Scientist: The target is FAD:protein FMN transferase from Cytophagales: MNNRRKNTIYSIVLLSLVAIVYLYRKNQAVQQQQKQTNTSKTSTDQSTPSANNLTVKVTGTTMGKIVYNVTYLDEKKRDLKPGIDSVLVAFNQSLSTYIPNSEISTFNKGTDALSPTKMFERVFLRSQEIYRTTSGAFDPTISPLINAWGFGFKKAEKGKIAVDSLLQYVGFDKYLKYTDKKITKTKAGIMLDFSAIAKGYAVDVVGEYLVSEGIKDYAVEIGGEVRCQGKNNEGRTWLFGVKDPQYKEKNRSSAFAAIYLDNKGMATSGNYENFYIKDGKKYAHTIDPKTGYPVEHSLLSASVLANDCMTADAYATAFMVMGLEKAKKVLEAQADLEAFLIYADAEGKLQFFATEGAKKYLAK

The starting design is an 84-residue minibinder: MSEFIQKLVDFMKEKGAKGKAKLLVKFVKKVENGEPFTEEEKEELRDFLTDLMKFLIENGGDFFDEEFRNYAHFLIMYFLYLAQ

In silico complex, binder last:
């Protein structure tokens, strides 16, 4: 067969494959592809199917309307949704400022010392550590400022914002003490809000519940925050991102625009939320707890990888407060953190920074 | 193309950004085919991603739920990595 005939045959085969991929994609839901980043089973299907499919998928909602997707390997194929929902109910009863009788809401109303639940204590102590390593950029006492700017769980009051007055109520280490398993306020009116760390902690709570049930291999996603442990059913690293249906035909361990997570949590914070959520009101979402005003820097997004999702979530928020150069300094000092940062250069063009250790998680 | 990409392309066409939609399809196909980017193509990609982000900020509003915004962010991040 001469080269012209081989090229003609190759071109016909290639066009046929493109048509098959196009038709396949038209029939897929975007939501299904997002869910399948957790399993990699569909995107990583080899030419040899698994003889034992141990994969279980559970979906639901929490924290109002936030969708969760949980995938795990279980020889018993148990439906663990009731247990997942139960630990999320307990999570919300401890940490939700939107539940009037929650542990945090009750603490915020009064001046009594709190003997915290394990969930509350764990989030409090981790917040204290991250408050310190970020020099106060992560500050869970910021809610008076957030509410005054109209971004928080309370409706903003009409009239002038009195930033200097509200700043007197912001200072996590200054106003909150942990001694002898009790949490106290040194000033009346101090408010805790763990929303900047809580979604990541919810991911960790679900992951820990799965481990308590003997699950070794899982992927948990809640509202874009993720944590993985172990491997998928094909023995491969868990995969998140946009998958190409061609994975079944070309390379089942790769994805189009995806990352591989190996025993990590990942969380993202960024100005996308300000535009998508607050259309018609283009206020900066991020308030600097030191100045009381919206931040003015070029960092647009921070995606943080850490050993747990709670840590990733808090640092992603802190990076959006402190900006690019201070975020890089924290990343240099914290060996267990990796990050992807999107920022605007002086001409307003998008630029990308990744820590060296983060690059290995990117799909090829 | 994924259903996410097709939905984004359709939205861009609906908003009168047909030229930007064609560029998105071009870059997606290069990645799907494993084709490397030249230095000129990397610069073109960065310019396109800047324009895409501005488009999403101006037009995304209530049309896109949180899940779609997470995928759009991930797409922009990954393509910026490829443009390094």
């Amino acid at each position: 067969m001469n080269n012209r005939r081989k090229n003609t045959i190759y071109s016909i085969v290639l066009l046929s494959l493109v048509a098959i991929v196009y038709l396949y994609r038209k029939n897929q839901a975007v939501q299904q592809q997002q869910k399948q980043t957790n399993t990699s089973k569909t995107s990583t299907d080899q030419s040899t199917p698994s003889a034992n499919n141990l994969t279980v998928k559970v979906t639901g909602t929490t924290m109002g309307k936030i969708v969760y997707n949980v995938t795990y390997l279980d020889e018993k194929k148990r439906d663990l949704k009731p247990g997942i929902d139960s630990v999320l109910v307990a999570f919300n009863q401890s940490l939700s400022t939107y539940i009037p009788n929650s542990e945090i809401s009750t603490f915020n109303k009064g001046t009594d010392a709190l003997s915290p639940t394990k969930m509350f204590e764990r989030v409090f102590l981790r917040s204290q550590e991250i408050y310190r390593t970020t020099s106060g950029a992560f500050d869970p006492t910021i809610s008076p400022l957030i509410n005054a700017w109209g971004f928080g769980f309370k409706k903003a009051e009409k009239g002038k914002i009195a930033v200097d007055s509200l700043l007197q109520y912001v200072g996590f280490d200054k106003y909150l003490k942990y001694t002898d398993k009790k949490i106290t306020k040194t000033k009346a009116g101090i408010m805790l809000d763990f929303s900047a760390i809580a979604k990541g902690y919810a991911v960790d709570v679900v992951g820990e519940y799965l481990v308590s049930e003997g699950i070794k291999d899982y992927a948990v996603e809640i509202g874009g925050e993720v944590r993985c442990q172990g491997k998928n059913n094909e023995g491969r690293t868990w995969l998140f991102g946009v998958k190409d249906p061609q994975y079944k035909e070309k390379n089942r361990s790769s994805a189009f625009a995806a990352i591989y997570l190996d025993n990590k949590g990942m969380a993202t914070s960024g100005n996308y939320e300000n535009f998508y959520i607050k259309d018609g009101k283009k206020y900066a979402h991020t308030i600097d707890p030191k100045t009381g005003y919206p931040v003015e820097h070029s960092l647009l997004s921070a995606s943080v990888l850490a050993n747990d999702c709670m840590t990733a979530d808090a640092y992603a928020t802190a990076f959006m407060v402190m900006g690019l150069e201070k975020a890089k300094k924290v990343l240099e000092a914290q060996a267990d953190l990796e990050a992807f940062l999107i920022y605007a250069d002086a001409e307003g063009k998008l630029q990308f920074f990744a820590t060296e250790g983060a690059k290995k998680y990117l799909a090829k | 193309m994924s259903e996410f990409i097709q939905k984004l392309v359709d939205f861009m066409k609906e908003k009168g950004a047909k030229g930007k939609a064609k560029l998105l399809v071009k870059f997606v196909k290069k990645v799907e085919n494993g084709e490397p980017f030249t230095e000129e193509e990397k610069e073109e990609l960065r310019d396109f991603l800047t324009d895409l982000m501005k488009f999403l900020i101006e037009n995304g509003g209530d049309f896109f739920d949180e899940e779609f915004r997470n995928y759009a962010h991930f797409l922009i991040m990954y393509f910026l990595y490829l443009a390094q």

How does it sit?

Colleague: Binder helix 4 lies across the target's strands, helix 3 meets Lys349 and Leu350, and helix 2 covers Phe256. Residues numbered above 84 always belong to the target. All structures and binding effects here are computed, not measured.

Scientist: What is your best estimate of how Glu32→Arg affects binding?

Colleague: It strengthens it, by this estimate. Glutamate sat near the like-charged Asp244. Arginine forms a salt bridge there and hydrogen-bonds to Gln246, so relieving repulsion probably helps. This becomes the running best.

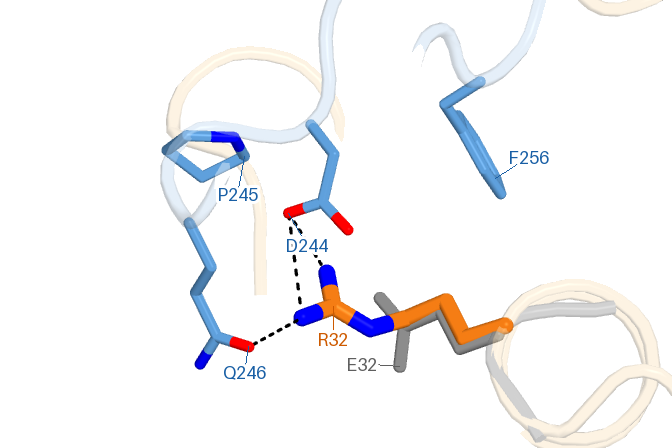
Glu32→Arg near Asp244, Gln246 and Phe256, with the old side chain gray, the new orange and target residues blue. Dashes in these pictures mark polar contacts in a single prediction; the text goes by what most predictions agree on, which may be fewer bonds.

Scientist: Could Glu43→Asp, Asp47→Trp and Leu75→Gln cost the binder some grip?

Colleague: Yes, the predicted grip loosens. Asp43 keeps its salt bridge to Lys349, but Trp47 trades another for packing, and position 75 remains peripheral. The lost charge pair may matter, though it isn't isolated.

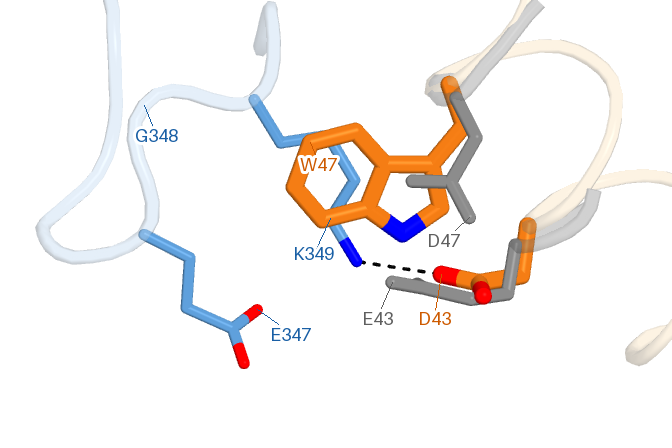
Asp47→Trp and Glu43→Asp beside Glu347 and Lys349.

Scientist: Relative to the running best, is Phe79→Ile tighter or looser?

Colleague: Far looser, as modelled. Phenylalanine rested against Phe256, while isoleucine makes no lasting contact, suggesting that the ring's reach matters.

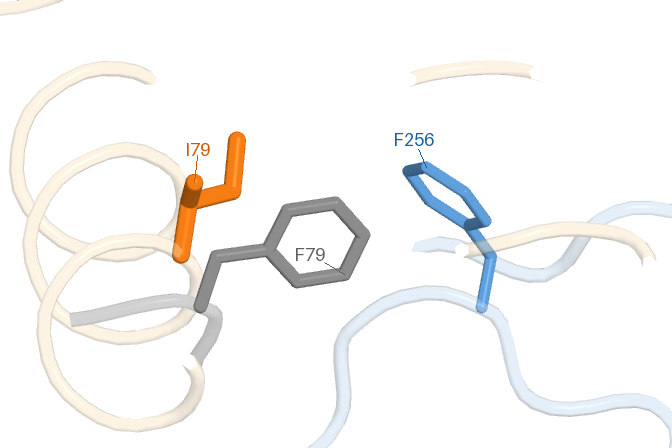
Phe79→Ile with Phe256.

Scientist: Do Asn70→Ser and Leu80→Arg reduce affinity?

Colleague: Yes, predicted affinity decreases. Ser70 gains hydrogen bonds to Gly224 and Thr268, and Arg80 to Leu350 and Gln351. But position 80 stops packing against Ile342 and Leu350, and binder Glu43 loses its salt bridge. The polar gains may not repay those losses.

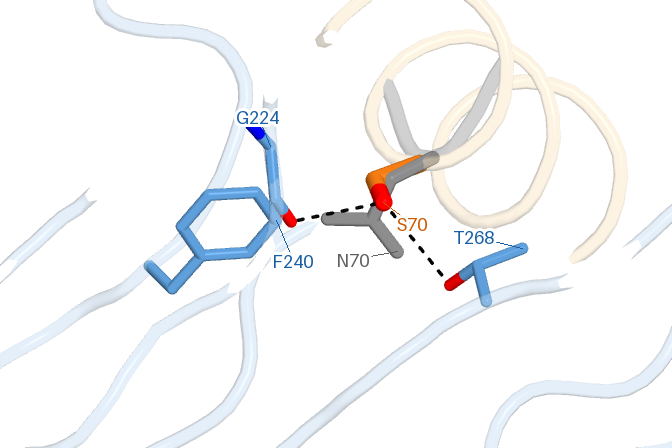
Asn70→Ser among Gly224, Phe240 and Thr268.

Scientist: Is Val31→Trp likely to hurt the interaction?

Colleague: No, it is predicted to stay about the same. Tryptophan keeps valine's contact with Phe256 and adds Ala255, to no evident benefit. Valine stays.

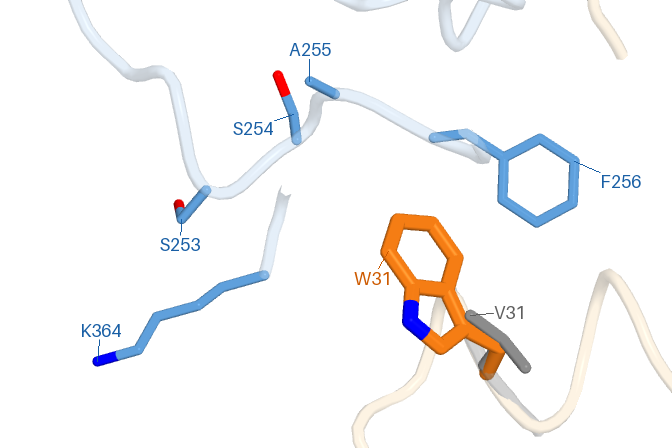
Val31→Trp beside Ala255 and Phe256.

Scientist: Would you estimate that Tyr71→Phe strengthens, weakens or preserves binding?

Colleague: Weakens, by this estimate. Without its hydroxyl, the ring keeps Val242 but loses Gly241. Tyrosine had no evident hydrogen bond to the target, so the contacts explain this only partly.

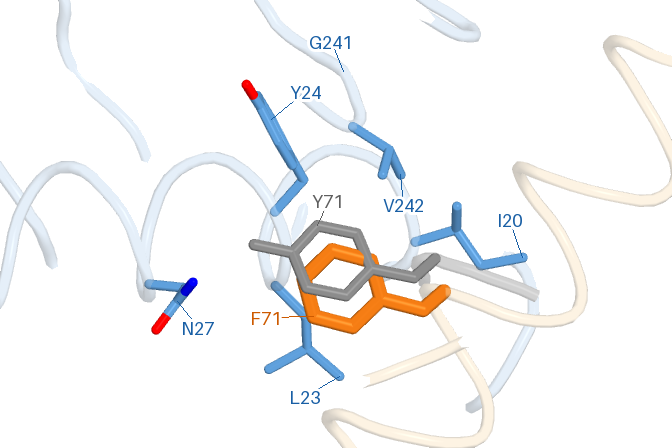
Tyr71→Phe near Gly241 and Val242.

Scientist: Could Val28→Ala with Phe74→Ile loosen the grip?

Colleague: No, the modelled grip tightens. Ala28 still reaches Phe256. Ile74 keeps Gly241 and Ile259 while exchanging Met266 for Ala258, and binder Glu58 gains a hydrogen bond to Tyr276. Smaller side chains may seat the binder better, though neither can take sole credit. Both join Arg32 in the running best.

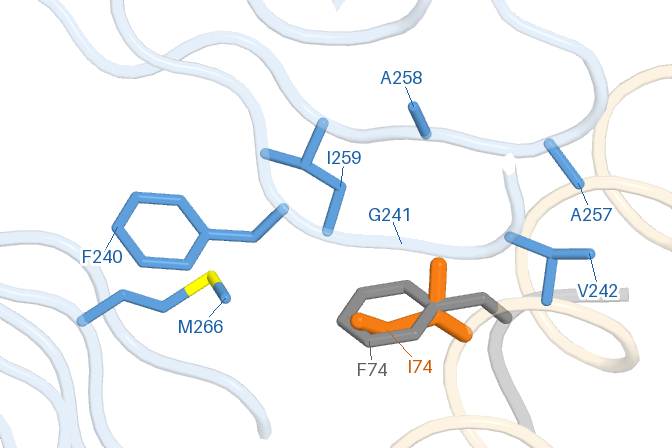
Phe74→Ile among Gly241, Ala258, Ile259 and Met266.

Scientist: Is the Phe4→Lys variant a tighter or looser binder?

Colleague: Looser, in the prediction. The ring packed against Val242, which lysine only grazes. A flexible, charged chain probably covers that nonpolar spot poorly.

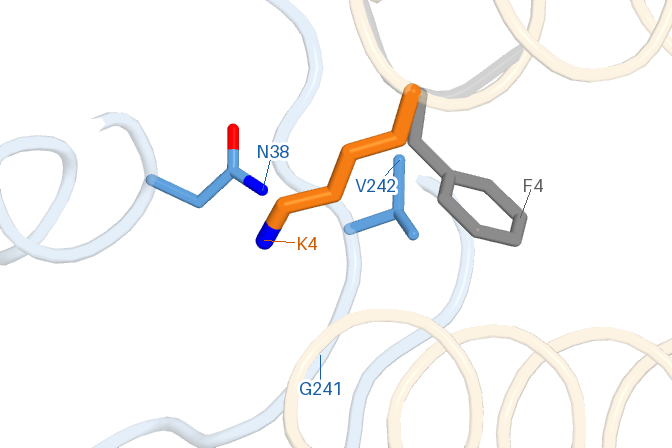
Phe4→Lys near the target's Asn38, Gly241 and Val242.

Scientist: Do Met53→Ala, Ile57→Leu and His73→Phe lower affinity?

Colleague: Yes, computed affinity falls sharply. Ala53 loses Tyr272 and scarcely reaches Leu350, while Leu57 leaves Tyr272, Phe275 and Tyr276. Phe73 gains Ile342 but cannot make histidine's hydrogen bonds to Tyr272 and Ser303. Any of these losses could contribute.

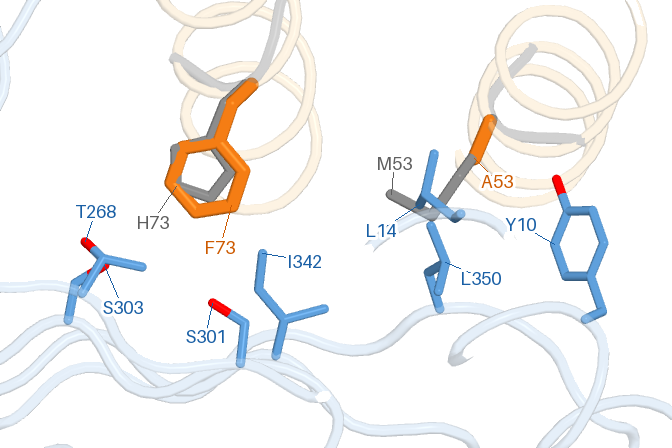
His73→Phe and Met53→Ala with Thr268, Ser303, Ile342 and Leu350.

Scientist: Are Arg46→His, Thr50→Phe and Ile76→Val likely to hurt?

Colleague: Yes, they are predicted to hurt badly. His46 retains a hydrogen bond to Leu350's backbone but loses Gln351. Phe50 packs against Phe275 and Leu350, giving up threonine's bond to that backbone, and Val76 loses already faint contacts. This strand edge may need its polar partners.

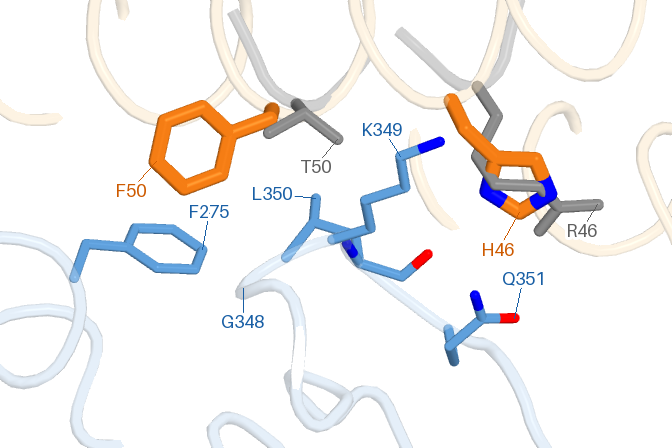
Thr50→Phe and Arg46→His near Phe275, Leu350 and Gln351.

Scientist: What is your estimate for Glu66→Lys with Tyr78→Thr?

Colleague: Weaker binding, by this estimate. Lys66 only brushes Gly223, where glutamate packed. Thr78 keeps Ala257 but loses Leu362 and the hydrogen bond to Ala363's backbone, presumably being too short.

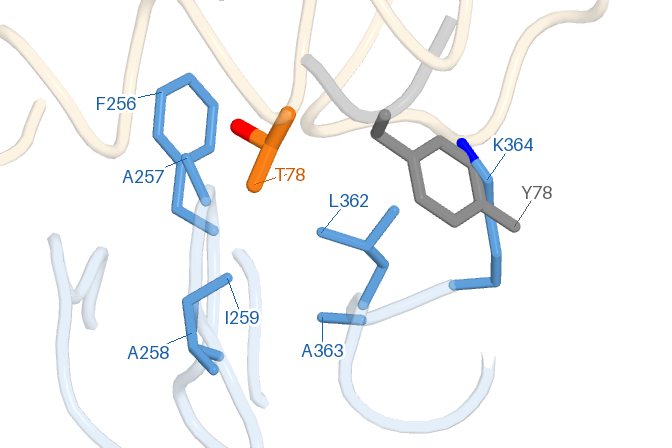
Tyr78→Thr beside Ala257, Leu362 and Ala363.

Scientist: Could Leu75→Asp and Tyr81→Phe cost some grip?

Colleague: Yes, the predicted grip is far looser, and no reliable pose emerges to explain it. Leu75 lay near Val242 and Phe256, and Tyr81 packed against Phe352 and Leu362. A charge beside nonpolar surface could be costly, as could losing the hydroxyl.

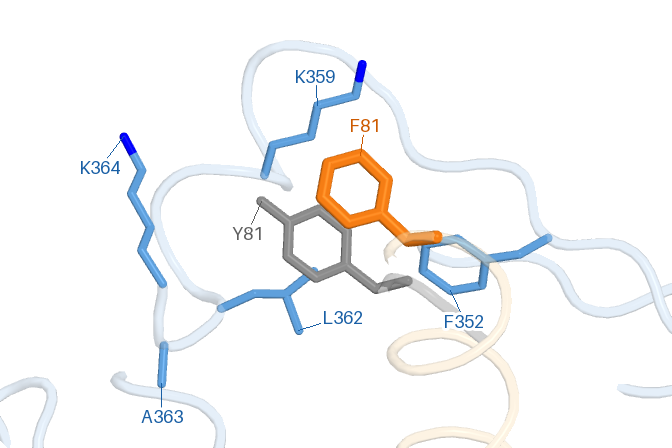
Tyr81→Phe, laid onto the earlier pose, near Phe352 and Leu362.

Scientist: Is the variant with Leu49→Val, Tyr71→Phe and Phe79→Trp tighter or looser?

Colleague: Much looser, as modelled. Position 49 still just skims Leu350, but Phe71 loses Gly241 and Trp79 loses Phe256. Together with the isoleucine result, this suggests that position 79 needs a particular shape, beyond being hydrophobic.

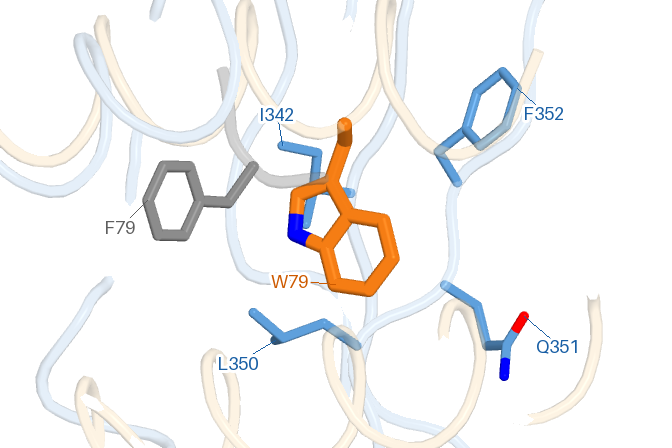
Phe79→Trp with Ile342, Leu350 and Phe352.

Scientist: Does Leu80→Phe reduce affinity?

Colleague: Yes, computed affinity drops. The ring meets the same Ile342, Leu350 and Phe352, but the binder shifts and its Ile57 and Glu58 lose Tyr276. Leucine may simply fit better.

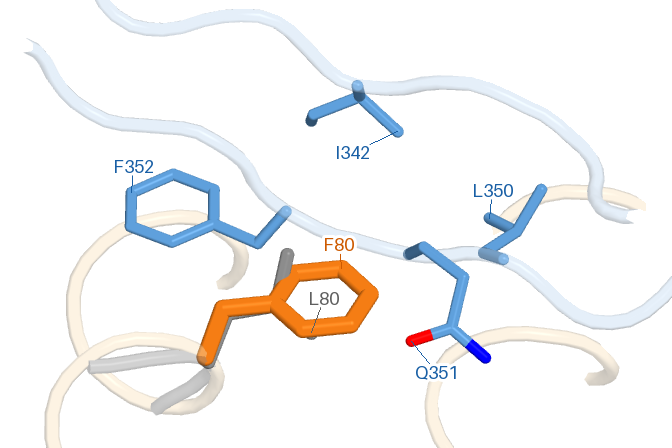
Leu80→Phe against Ile342, Leu350 and Phe352.

Scientist: Are Met53→Trp, Glu66→Gln and Met77→Ile likely to hurt the interaction?

Colleague: No, they are predicted to help. Trp53 keeps Tyr272 and Leu350 and adds Leu300. Gln66 stays against Gly223, and Ile77 retains Phe340 and Phe352 while releasing Ile259. Fuller packing at 53 is a plausible cause, but it isn't isolated. All three are kept.

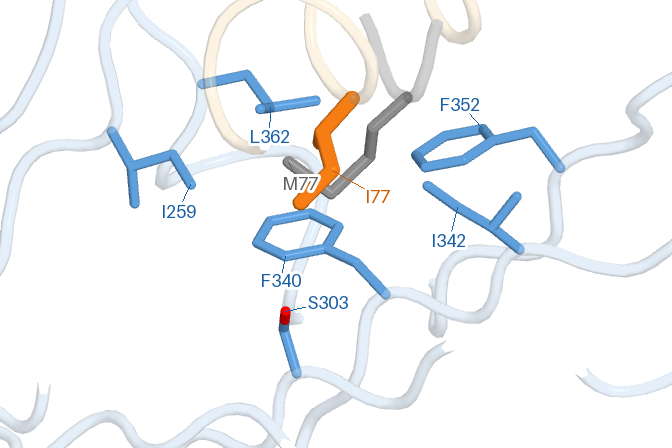
Met77→Ile among Ile259, Phe340 and Phe352.

Scientist: Which design is best overall?

Colleague: That one, predicted to bind far better than the start, with a confidently modelled interface. It carries Ala28, Arg32, Trp53, Gln66, Ile74 and Ile77: MSEFIQKLVDFMKEKGAKGKAKLLVKFAKKVRNGEPFTEEEKEELRDFLTDLWKFLIENGGDFFDQEFRNYAHILIIYFLYLAQ

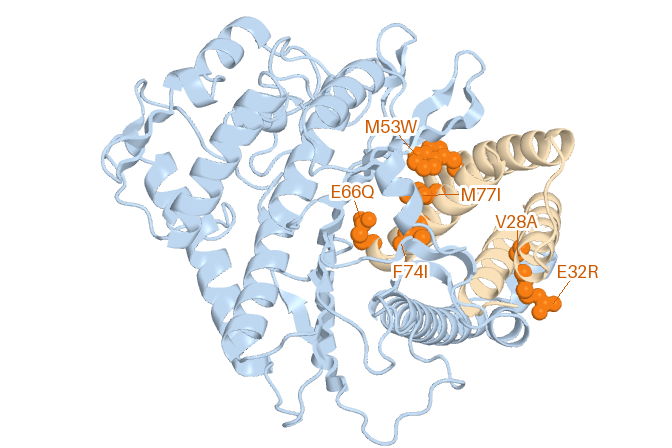
The final complex, with the target pale blue, the binder pale orange and changed side chains as orange spheres.

Scientist: What does this target want from a binder?

Colleague: The predictions favor closely fitted hydrophobic side chains: Phe79 on Phe256, Leu80 against Ile342, Leu350 and Phe352, Phe4 on Val242, and Tyr71 by Gly241. Isoleucines at 74 and 77 and tryptophan at 53 suit the surface too, though each arrived alongside other mutations.

On the polar side, they favor arginine at 32 near Asp244, acids at 43 and 47 facing Lys349, and hydrogen-bonding side chains at 50, 73 and 78. They argue against an acid beside Asp244, charges on nonpolar patches, and reshaping positions 79 or 80. Extra bulk alone brings no predicted gain at 31.